The target was the YopX protein from Moraxella.

Target sequence: MNAISVYYDGWQMDCCGEPFKIGDMVQWDCVKSNNDFLVQADYHYEAHDDADLVIAGKVIEIYGINCQYEKRDNGVLYPISYHKTSIPQAKEFMSDEVAESGFLVVLNDVAIK

Starting nanobody, numbered sequentially along its chain: QVQLQESGGGLVQAGGSLRLSCAASGSLRSAYYVGWYRQAPGKEREFVAGIINYRLTDYADSVKGRFTISRDNAKNTVYLQMNSLKPEDTAVYYCAVRRQSGLAVDFGDKEGIDYWGQGTQVTVSS

A model of the two together, with the target as the first chain:
């Protein structure tokens, strides 16, 4: 069992992404996640900058992600929590109530190149 | 690459209204954070209004209650409705976009902006 998680930012789907659904085989250019992102994932999908690696795998779970923000005393808006919604498919222009920020995707049968 | 084009500026009398538009080419999407900034002659570019997703808006104190930011994803466009205009609102207005969602948003941090528009002049006569 070598399931991994990938965060797929919504703007990348809306721009240029191919829709995918549970059961699909995908092959994605990705970067390793950093600790600054509120939504925890092993990797982030990256189609526009240099990628660290290529991940191939089977989609077994898809979650739409919405973040909640709080304006703090310094005037900065911080993401303080997120809501995830299990969905069968990710595609461009998903409802703001479902996948405003992006998608958290779980892959199985993973090959990393 | 995203290119931003502002429109809707012009000359208006004090108390009047204008609606600015910011149209994006390329990949502007619902996940973008969009802001309006303005720069008067001899002044630093300052935050005016911003929108995160379709609901979370913020405004500079000087425009709160008079200006409204809104977003139309079908047209890939963001608007700034400016009512009750004052001579001190005279400036070049710039549209600005950040792509990354899920991070802290500080519209005052101009270095966090991914793309700027060319600007549109708004002139409010007394």
């Amino acid at each position: 069992m070598n399931a991994i998680s990938v965060y797929y930012d919504g703007w990348q789907m809306d721009c240029c992404g191919e829709p995918f659904k549970i059961g699909d085989m995908v092959q994605w250019d990705c970067v390793k996640s950093n600790n600054d992102f509120l939504v925890q994932a092993d990797y982030h999908y990256e189609a526009h900058d240099d990628a660290d690696l290529v991940i191939a795998g089977k989609v077994i779970e898809i979650y739409g992600i919405n973040c909640q923000y709080e304006k703090r005393d310094n005037g900065v808006l911080y993401p303080i929590s997120y809501h995830k919604t299990s969905i069968p498919q990710a595609k461009e222009f998903m409802s703001d109530e479902v996948a405003e920020s992006g998608f958290l995707v779980v892959l199985n049968d993973v090959a990393i190149k | 690459q995203v290119q931003l084009q502002e429109s809707g500026g012009g000359l208006v009398q004090a108390g009047g209204s204008l609606r600015l538009s910011c149209a994006a080419s390329g990949s502007l999407r619902s996940a973008y954070y969009v802001g309006w900034y303005r720069q008067a002659p001899g002044k630093e570019r300052e935050f005016v209004a911003g929108i995160i997703n379709y609901r979370l808006t913020d405004y500079a104190d000087s425009v709160k209650g008079r200006f409204t930011i809104s977003r139309d994803n079908a047209k890939n466009t963001v608007y700034l409705q400016m009512n009750s205009l004052k001579p001190e609102d005279t400036a070049v207005y710039y549209c600005a976009v950040r792509r990354q969602s899920g991070l802290a948003v500080d519209f005052g941090d101009k270095e966090g902006i991914d793309y700027w528009g060319q600007g549109t002049q708004v002139t409010v006569s007394s």

None of these binders was made or assayed, so every structure and binding effect described is a prediction.

The first mutant carried R99Y and S101I, both in CDR3. Binder R99 had rested against target W11, and binder S101 had hydrogen-bonded to target D9 and the backbone of the target's own S101. The mutant was expected to be a weaker binder than the starting design, which remained the incumbent, or best design so far. It could not be placed reliably on the target. Isoleucine has no hydroxyl to make the serine's bonds, a plausible cost, although the replacements were not separated.

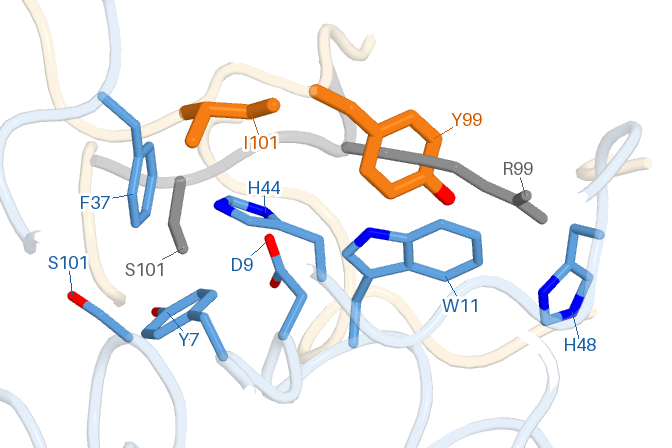
Binder replacements S101I and R99Y are laid onto the earlier pose, with old side chains gray, new ones orange, and target residues such as D9 and W11 blue. Each close-up shows one of several predicted models, with close polar atoms joined by dashes; the text follows the consensus of the predictions, so the two can differ.

Next came Y32F in CDR1, Y54W in CDR2 and D106T in CDR3, where the old residues had touched target W11, D96 and V76, respectively. A weaker binder was expected, and the incumbent stayed. The binding geometry was too uncertain for contacts to explain the decline.

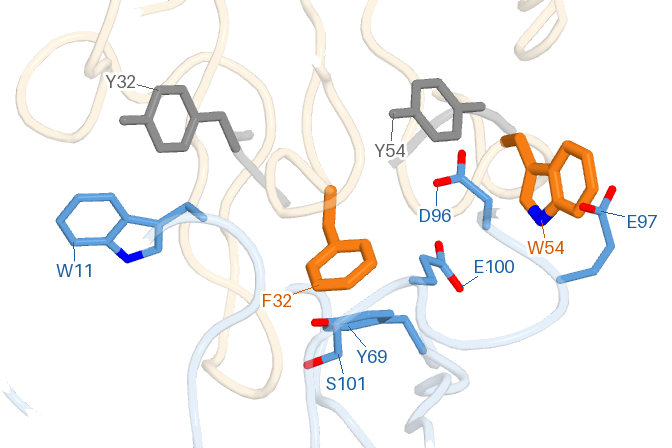
Y54W and Y32F are shown with target W11, Y69, D96 and E100.

The third mutant combined R29Y, L103F and D106I. Binder R29 had lain against target F93 and binder D106 against target V76, while binder L103 had only grazed a patch including target F37, Y69 and P79. This too was expected to bind more weakly than the starting design. With no dependable model of the complex, the cause stayed unclear, though this and the preceding mutant had both given up the aspartate at 106.

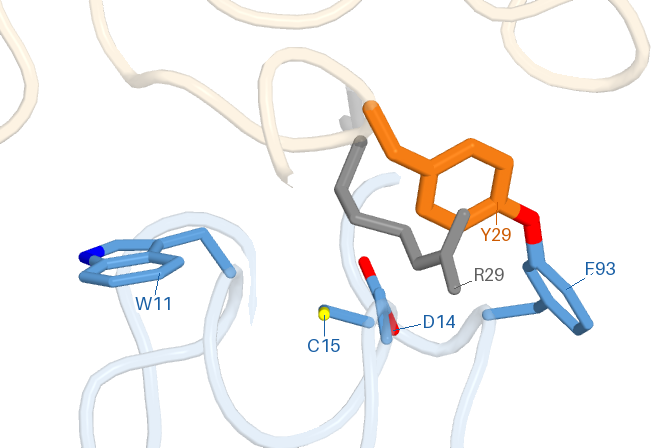
R29Y is shown among target W11, D14, C15 and F93.

R29Y was then paired with A104P, exchanging the binder's arginine beside target F93 and its alanine beside target Y78. The pair was expected to make a stronger binder and became the incumbent. Binder Y29 touched target D14 as well as F93, and binder P104 lay against both Y78 and P79 of the target. Binder S101 also gained hydrogen bonds to target Y7 and D9. Proline restricts the backbone and may have steadied CDR3, while tyrosine offered a broad ring for contact, but neither could be credited alone.

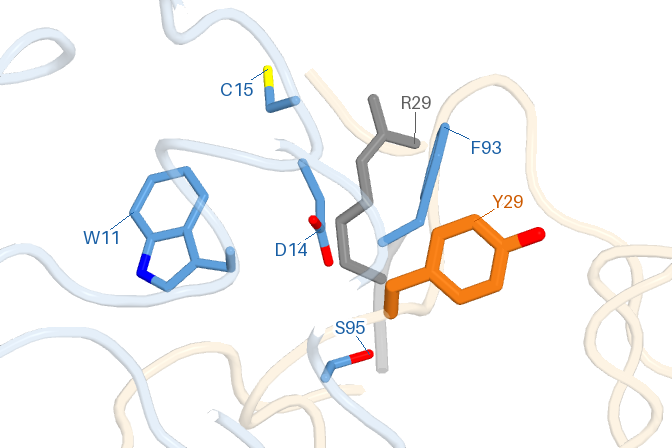
R29Y is shown beside target D14, F93 and S95.

On that background, the fifth mutant introduced Y54R, R99Y and Q100R. Binder Y54 had touched target S95 and D96, R99 had leaned on target W11, and Q100 had brushed target D9. The expectation was a weaker binder, so none was kept. Binder R54 formed a salt bridge with target D96, Y99 stayed against target W11, and R100 made only glancing contacts. These interactions did not explain the loss, and they showed that a new salt bridge need not mean a better design.

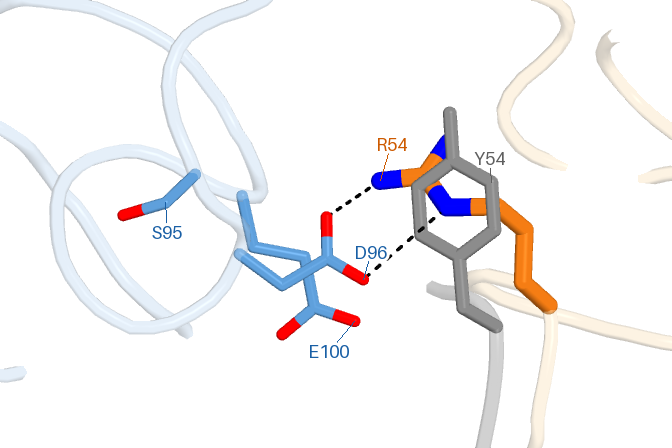
Y54R is shown with target S95, D96 and E100.

S30I, Y32Q and Y54N followed. The binder's old residues at 30 and 32 had both touched target W11, and its Y54 had met target S95 and D96. Expected binding was about unchanged, and the incumbent stood. Binder I30 and N54 found no lasting partners, but Q32 touched target G10 and W11, and the backbone of binder R99 gained a hydrogen bond to W11. Either the lost contacts had contributed little in this pose or the new ones offset them.

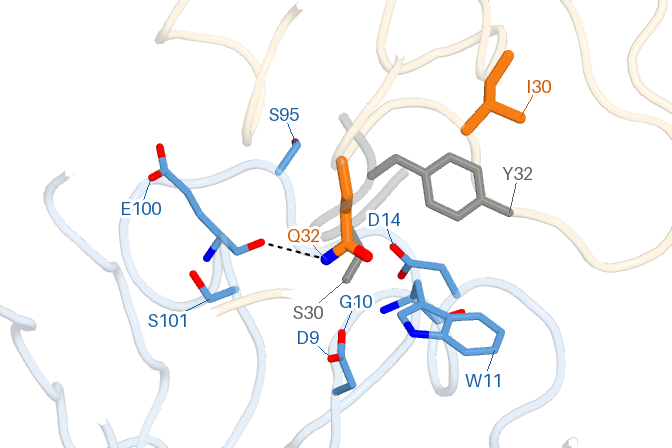
Y32Q and S30I are shown near target G10, W11 and D14.

The seventh mutant joined Y54R to L103G, replacing the binder's tyrosine beside target S95 and D96 and a leucine that only skimmed the target. It was expected to be a comparable binder and was not adopted. The pose shifted, and binder R54 again formed a salt bridge with target D96. CDR1 picked up contacts with target C15 and W11, while binder S101 lost hydrogen bonds to target Y7 and D9. Gains and losses may have cancelled.

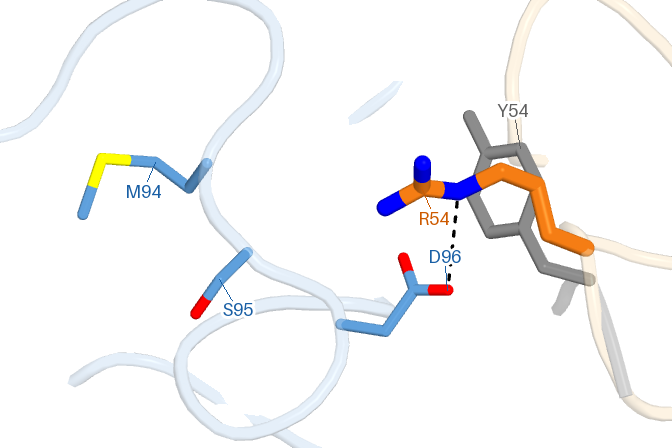
Y54R is shown alongside target M94, S95 and D96.

P104I, V105M and F107M altered the later part of CDR3. Binder P104 had sat against target Y78 and P79, V105 had shared a backbone hydrogen bond with target L77, and F107 had touched that same leucine. A much weaker binder was expected, and the incumbent was retained. No trustworthy pose emerged. Backbone pairing with a strand demands precise loop geometry, which losing the proline and changing the nearby side chains may have disturbed.

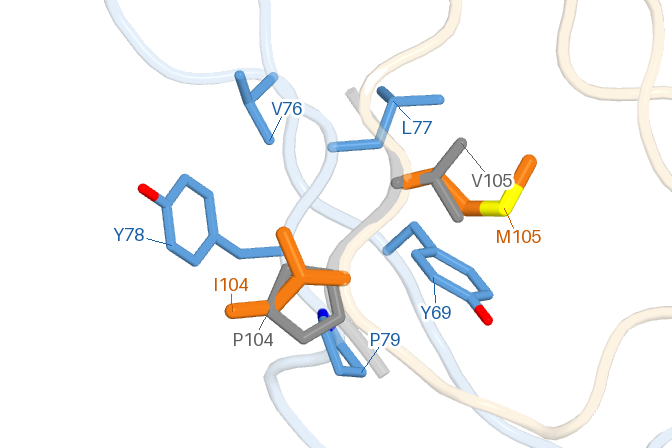
P104I and V105M are shown along target V76, L77, Y78 and P79.

The ninth mutant carried S27A, Y32A and D58F. Binder S27 had been at the fringe of target D14 and F93, Y32 had touched target W11, and D58 had formed a salt bridge with target K71. It was expected to bind about as well as the incumbent, which kept its place. Binder A27 touched target C15, A32 had no stable partner, and F58 settled against target L77. New nonpolar contacts may have compensated for the missing salt bridge and tyrosine ring.

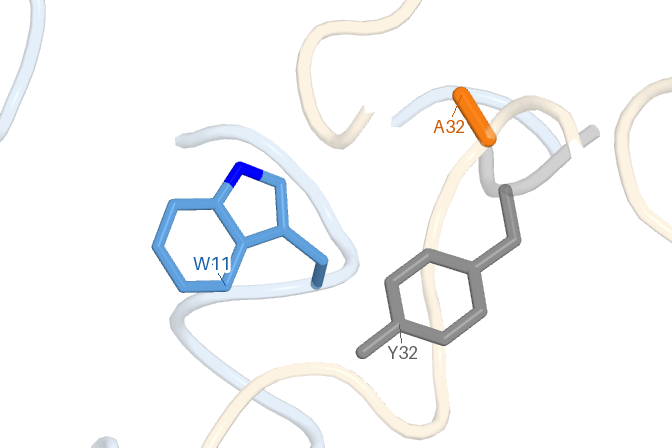
Y32A is shown next to target W11.

R99L and G102V came next, replacing the binder's arginine against target W11 and a glycine whose backbone hydrogen-bonded to target Y69. This mutant was expected to be a far weaker binder and was discarded. Its placement on the target was unreliable. Valine branches right beside the backbone and may have fitted poorly where glycine had been, though R99L could also have been responsible.

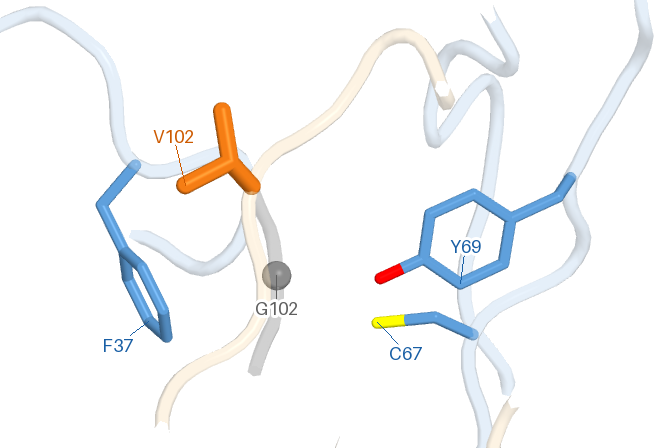
G102V is laid onto the earlier pose, beside target F37, C67 and Y69.

The eleventh mutant combined R99Y, G102L and L103G. In the incumbent, R99 touched target W11, the G102 backbone bonded to target Y69, and L103 made only marginal contact. Here a stronger binder was expected, and all three replacements were carried forward. The pose shifted, and binder L102 nestled among target Y7, F37, C67, P79 and S101, with its backbone hydrogen-bonded to target D9. Binder Y99 lay against target W11. Leucine branches farther from the backbone than valine and appeared to suit this largely hydrophobic pocket, perhaps helped by a flexible glycine next door. R99Y and L103G had each appeared earlier in mutants that brought no gain, which pointed to L102 or the combination.

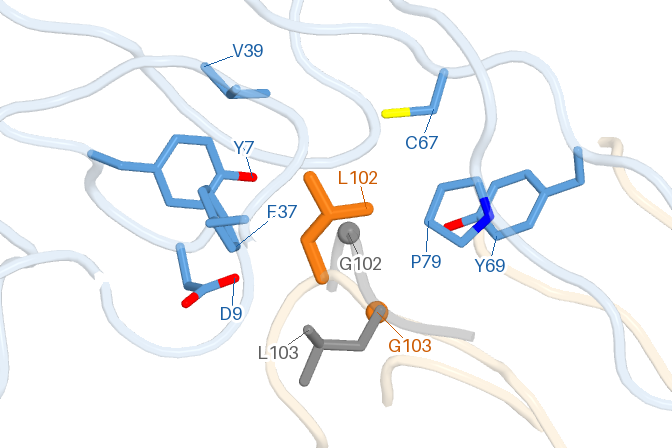
G102L and L103G are shown with target Y7, D9, F37, C67 and P79.

I52V, Y54R and L56I then changed CDR2. Binder I52 had grazed target Y69 and L77, Y54 by now only brushed target S95, and L56 rested on target Y69. The result was expected to be a stronger binder still, and it became the incumbent. Binder V52 and I56 both touched target Y69. Binder R54 formed salt bridges with target D14 and D96, lay against F93, and hydrogen-bonded to the M94 backbone, while its own backbone and that of binder R55 bonded to target E100. A long, positive side chain suited this acidic cluster. In earlier mutants R54 had reached only D96, so its value probably depended on the shifted pose or the accompanying replacements.

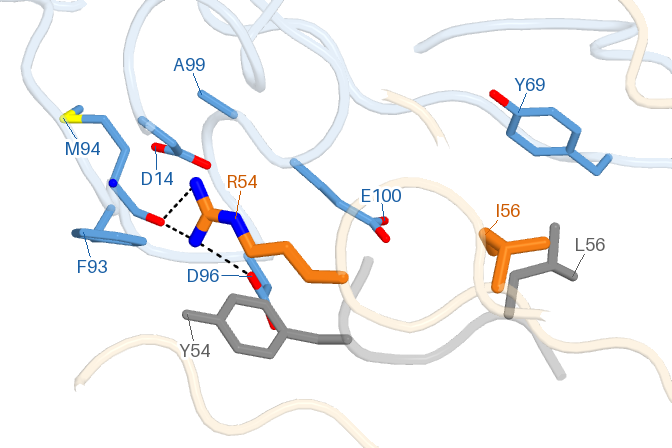
Y54R and L56I are shown with target D14, Y69, F93, D96 and E100.

The thirteenth mutant introduced A31R, R54H and R55Y. Binder A31 had skimmed target W11, R54 had bridged target D14 and D96, and R55 had formed a salt bridge with target E100. It was expected to be a much weaker binder and was set aside. Binder H54 hydrogen-bonded to target D96, Y55 scarcely reached target E100, and R31 touched target G10, W11 and E100. The new arginine apparently could not make up for the salt bridges lost from CDR2.

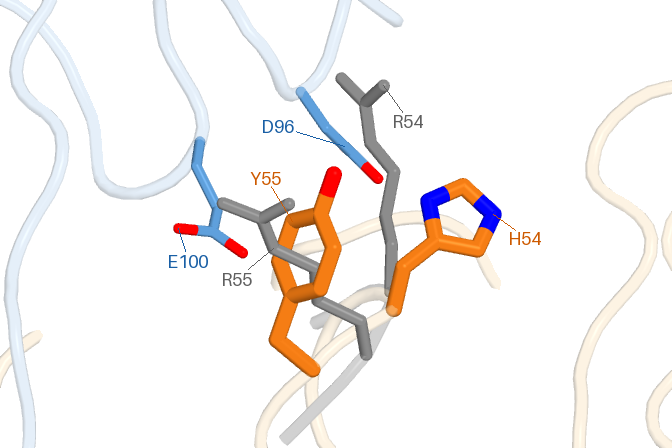
R54H and R55Y are shown near target D96 and E100, with the old binder laid onto the new pose.

R54Y and L102G restored two starting residues, removing the binder's arginine from the acidic cluster and its leucine from the pocket at target F37. Expected binding was far weaker, so the incumbent remained. Binder Y54 kept contact only with target E100, and G102 hardly met target F37. This fitted the idea that these sites anchored the interface, without showing which mattered more.

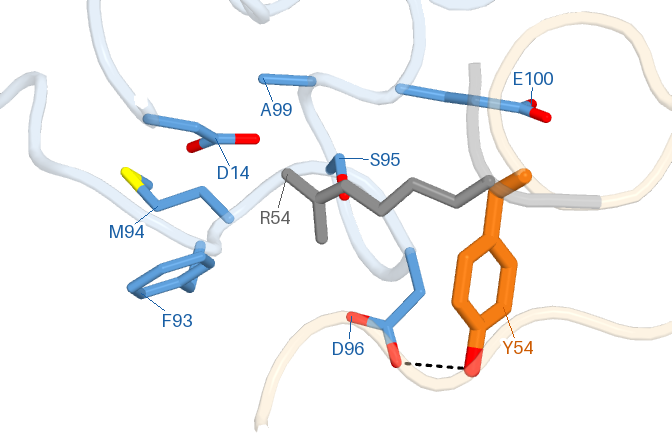
R54Y is shown among target D14, F93, D96 and E100.

R54M and G103S followed, exchanging the binder's arginine between target D14 and D96 and a glycine lying loosely near target Y69 and P79. Again a much weaker binder was expected, and neither replacement was kept. Binder M54 only grazed target D96, and S103 remained peripheral. Methionine is long and flexible but uncharged, suggesting that length alone was insufficient at 54, although losing glycine's flexibility may also have counted.

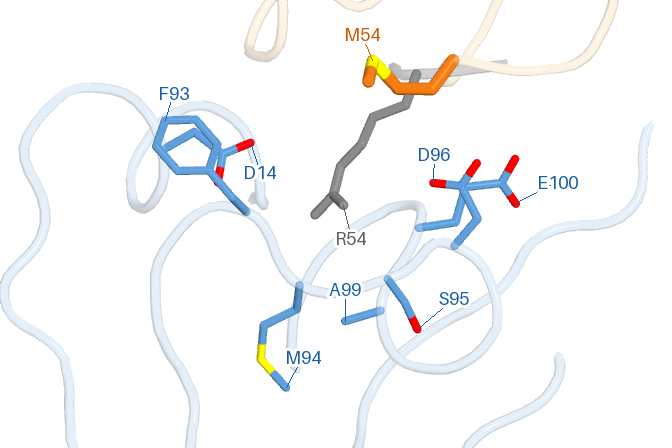
R54M is shown with target D14, M94, D96 and E100.

The sixteenth mutant carried A31L, S101T and L102M. Binder A31 had lightly touched target W11, S101 had hydrogen-bonded to target D9 and H44, and L102 had occupied the hydrophobic pocket. It was expected to be a weaker binder than the incumbent, which stayed. Binder M102 kept the pocket contacts and added target V39, but T101 bonded only to target D9, and L31 had no persistent contact. Binder Y32 also lost a hydrogen bond to target Y69. The missing polar contacts offered a likelier explanation than a failure to fill the pocket.

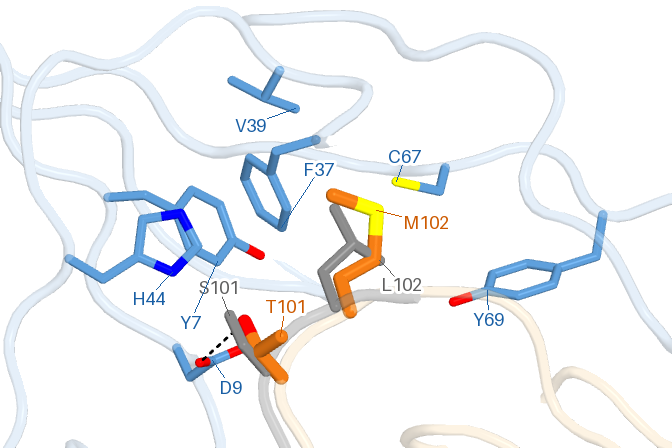
L102M and S101T are shown with target D9, F37, V39 and H44.

S30R, R54I and D58T were tried together. Binder S30 had touched target D14 and C15, R54 had paired with target D14 and D96, and D58 with target K71. The mutant was expected to be a far weaker binder and was dropped. Binder R30 took over a salt bridge to target D14 and a hydrogen bond to the M94 backbone, I54 merely rested on target D96, and T58 hydrogen-bonded to target K71. An arginine arriving from CDR1 seemed an inadequate substitute for R54, though the lost salt bridge at 58 may have added to the cost.

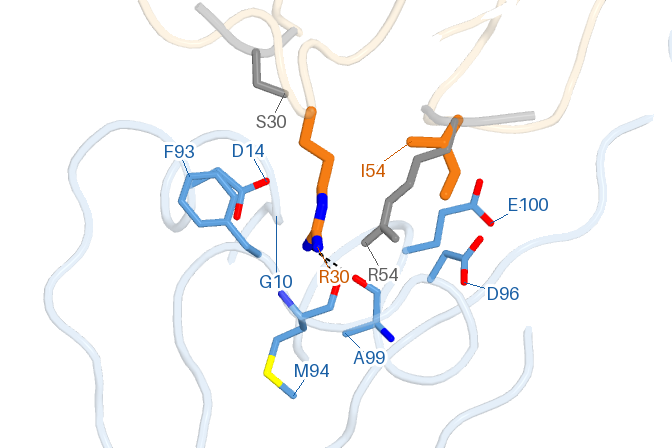
S30R and R54I are shown near target D14, M94 and D96, with the old binder laid onto the new pose.

Y32F and Y99F each removed a hydroxyl from the binder. Both tyrosines had touched target W11, and Y32 had also hydrogen-bonded to target Y69. Small as the changes were, a much weaker binder was expected, and the incumbent held. Binder F99 stayed against target W11, whereas F32 lost both of the tyrosine's interactions and only brushed target Y69. Position 32 had tolerated glutamine and alanine before that hydrogen bond appeared, so any need for its hydroxyl was probably specific to the later pose. A contribution from Y99F could not be excluded.

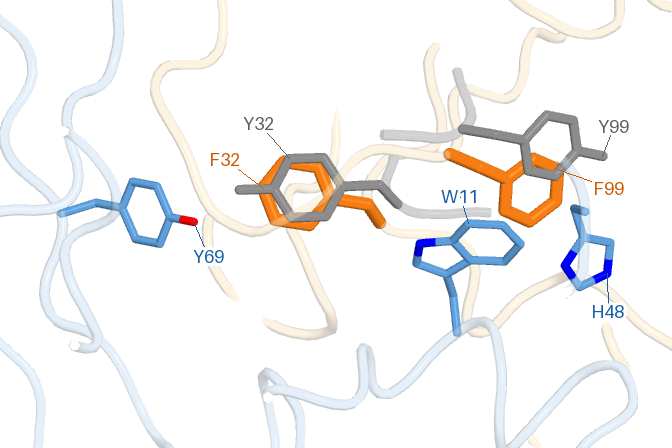
Y32F and Y99F are shown with target W11, H48 and Y69.

The best design overall was the twelfth mutant, carrying R29Y, I52V, Y54R, L56I, R99Y, G102L, L103G and A104P. It was expected to be a far stronger binder than the starting nanobody, and its interface was modelled with confidence.

Final sequence: QVQLQESGGGLVQAGGSLRLSCAASGSLYSAYYVGWYRQAPGKEREFVAGIVNRRITDYADSVKGRFTISRDNAKNTVYLQMNSLKPEDTAVYYCAVRYQSLGPVDFGDKEGIDYWGQGTQVTVSS

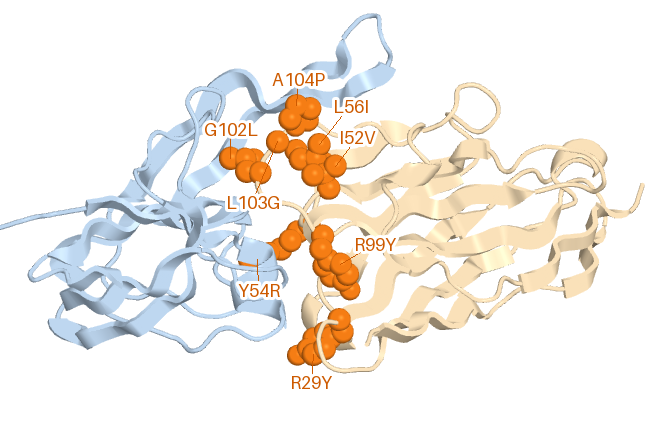
The whole final complex is shown with the target pale blue, the binder pale orange, and side chains differing from the start as orange spheres.

The predictions favored a binder that engaged both an acidic cluster and a hydrophobic pocket on this target. At the cluster, they favored arginine at binder 54, reaching target D14 and D96, with another at 55 facing target E100. In the pocket formed by target Y7, F37, C67 and P79, they favored leucine at binder 102, flanked by a serine at 101 bonding to target D9 and H44 and a glycine at 103. Proline at binder 104 lay against target Y78, and the backbone of binder V105 paired with target L77. Tyrosines at binder 32 and 99 met target W11, the former also bonding to target Y69, which accommodated aliphatic side chains at binder 52 and 56.

The predictions disfavored giving up the arginine at binder 54 once it spanned the cluster, glycine or valine at 102, branched residues at 101, changes across 104 to 107 once the proline was in place, and removal of both tyrosine hydroxyls near target W11. Because every mutant combined replacements, these preferences applied most securely to the combinations and poses in which they arose.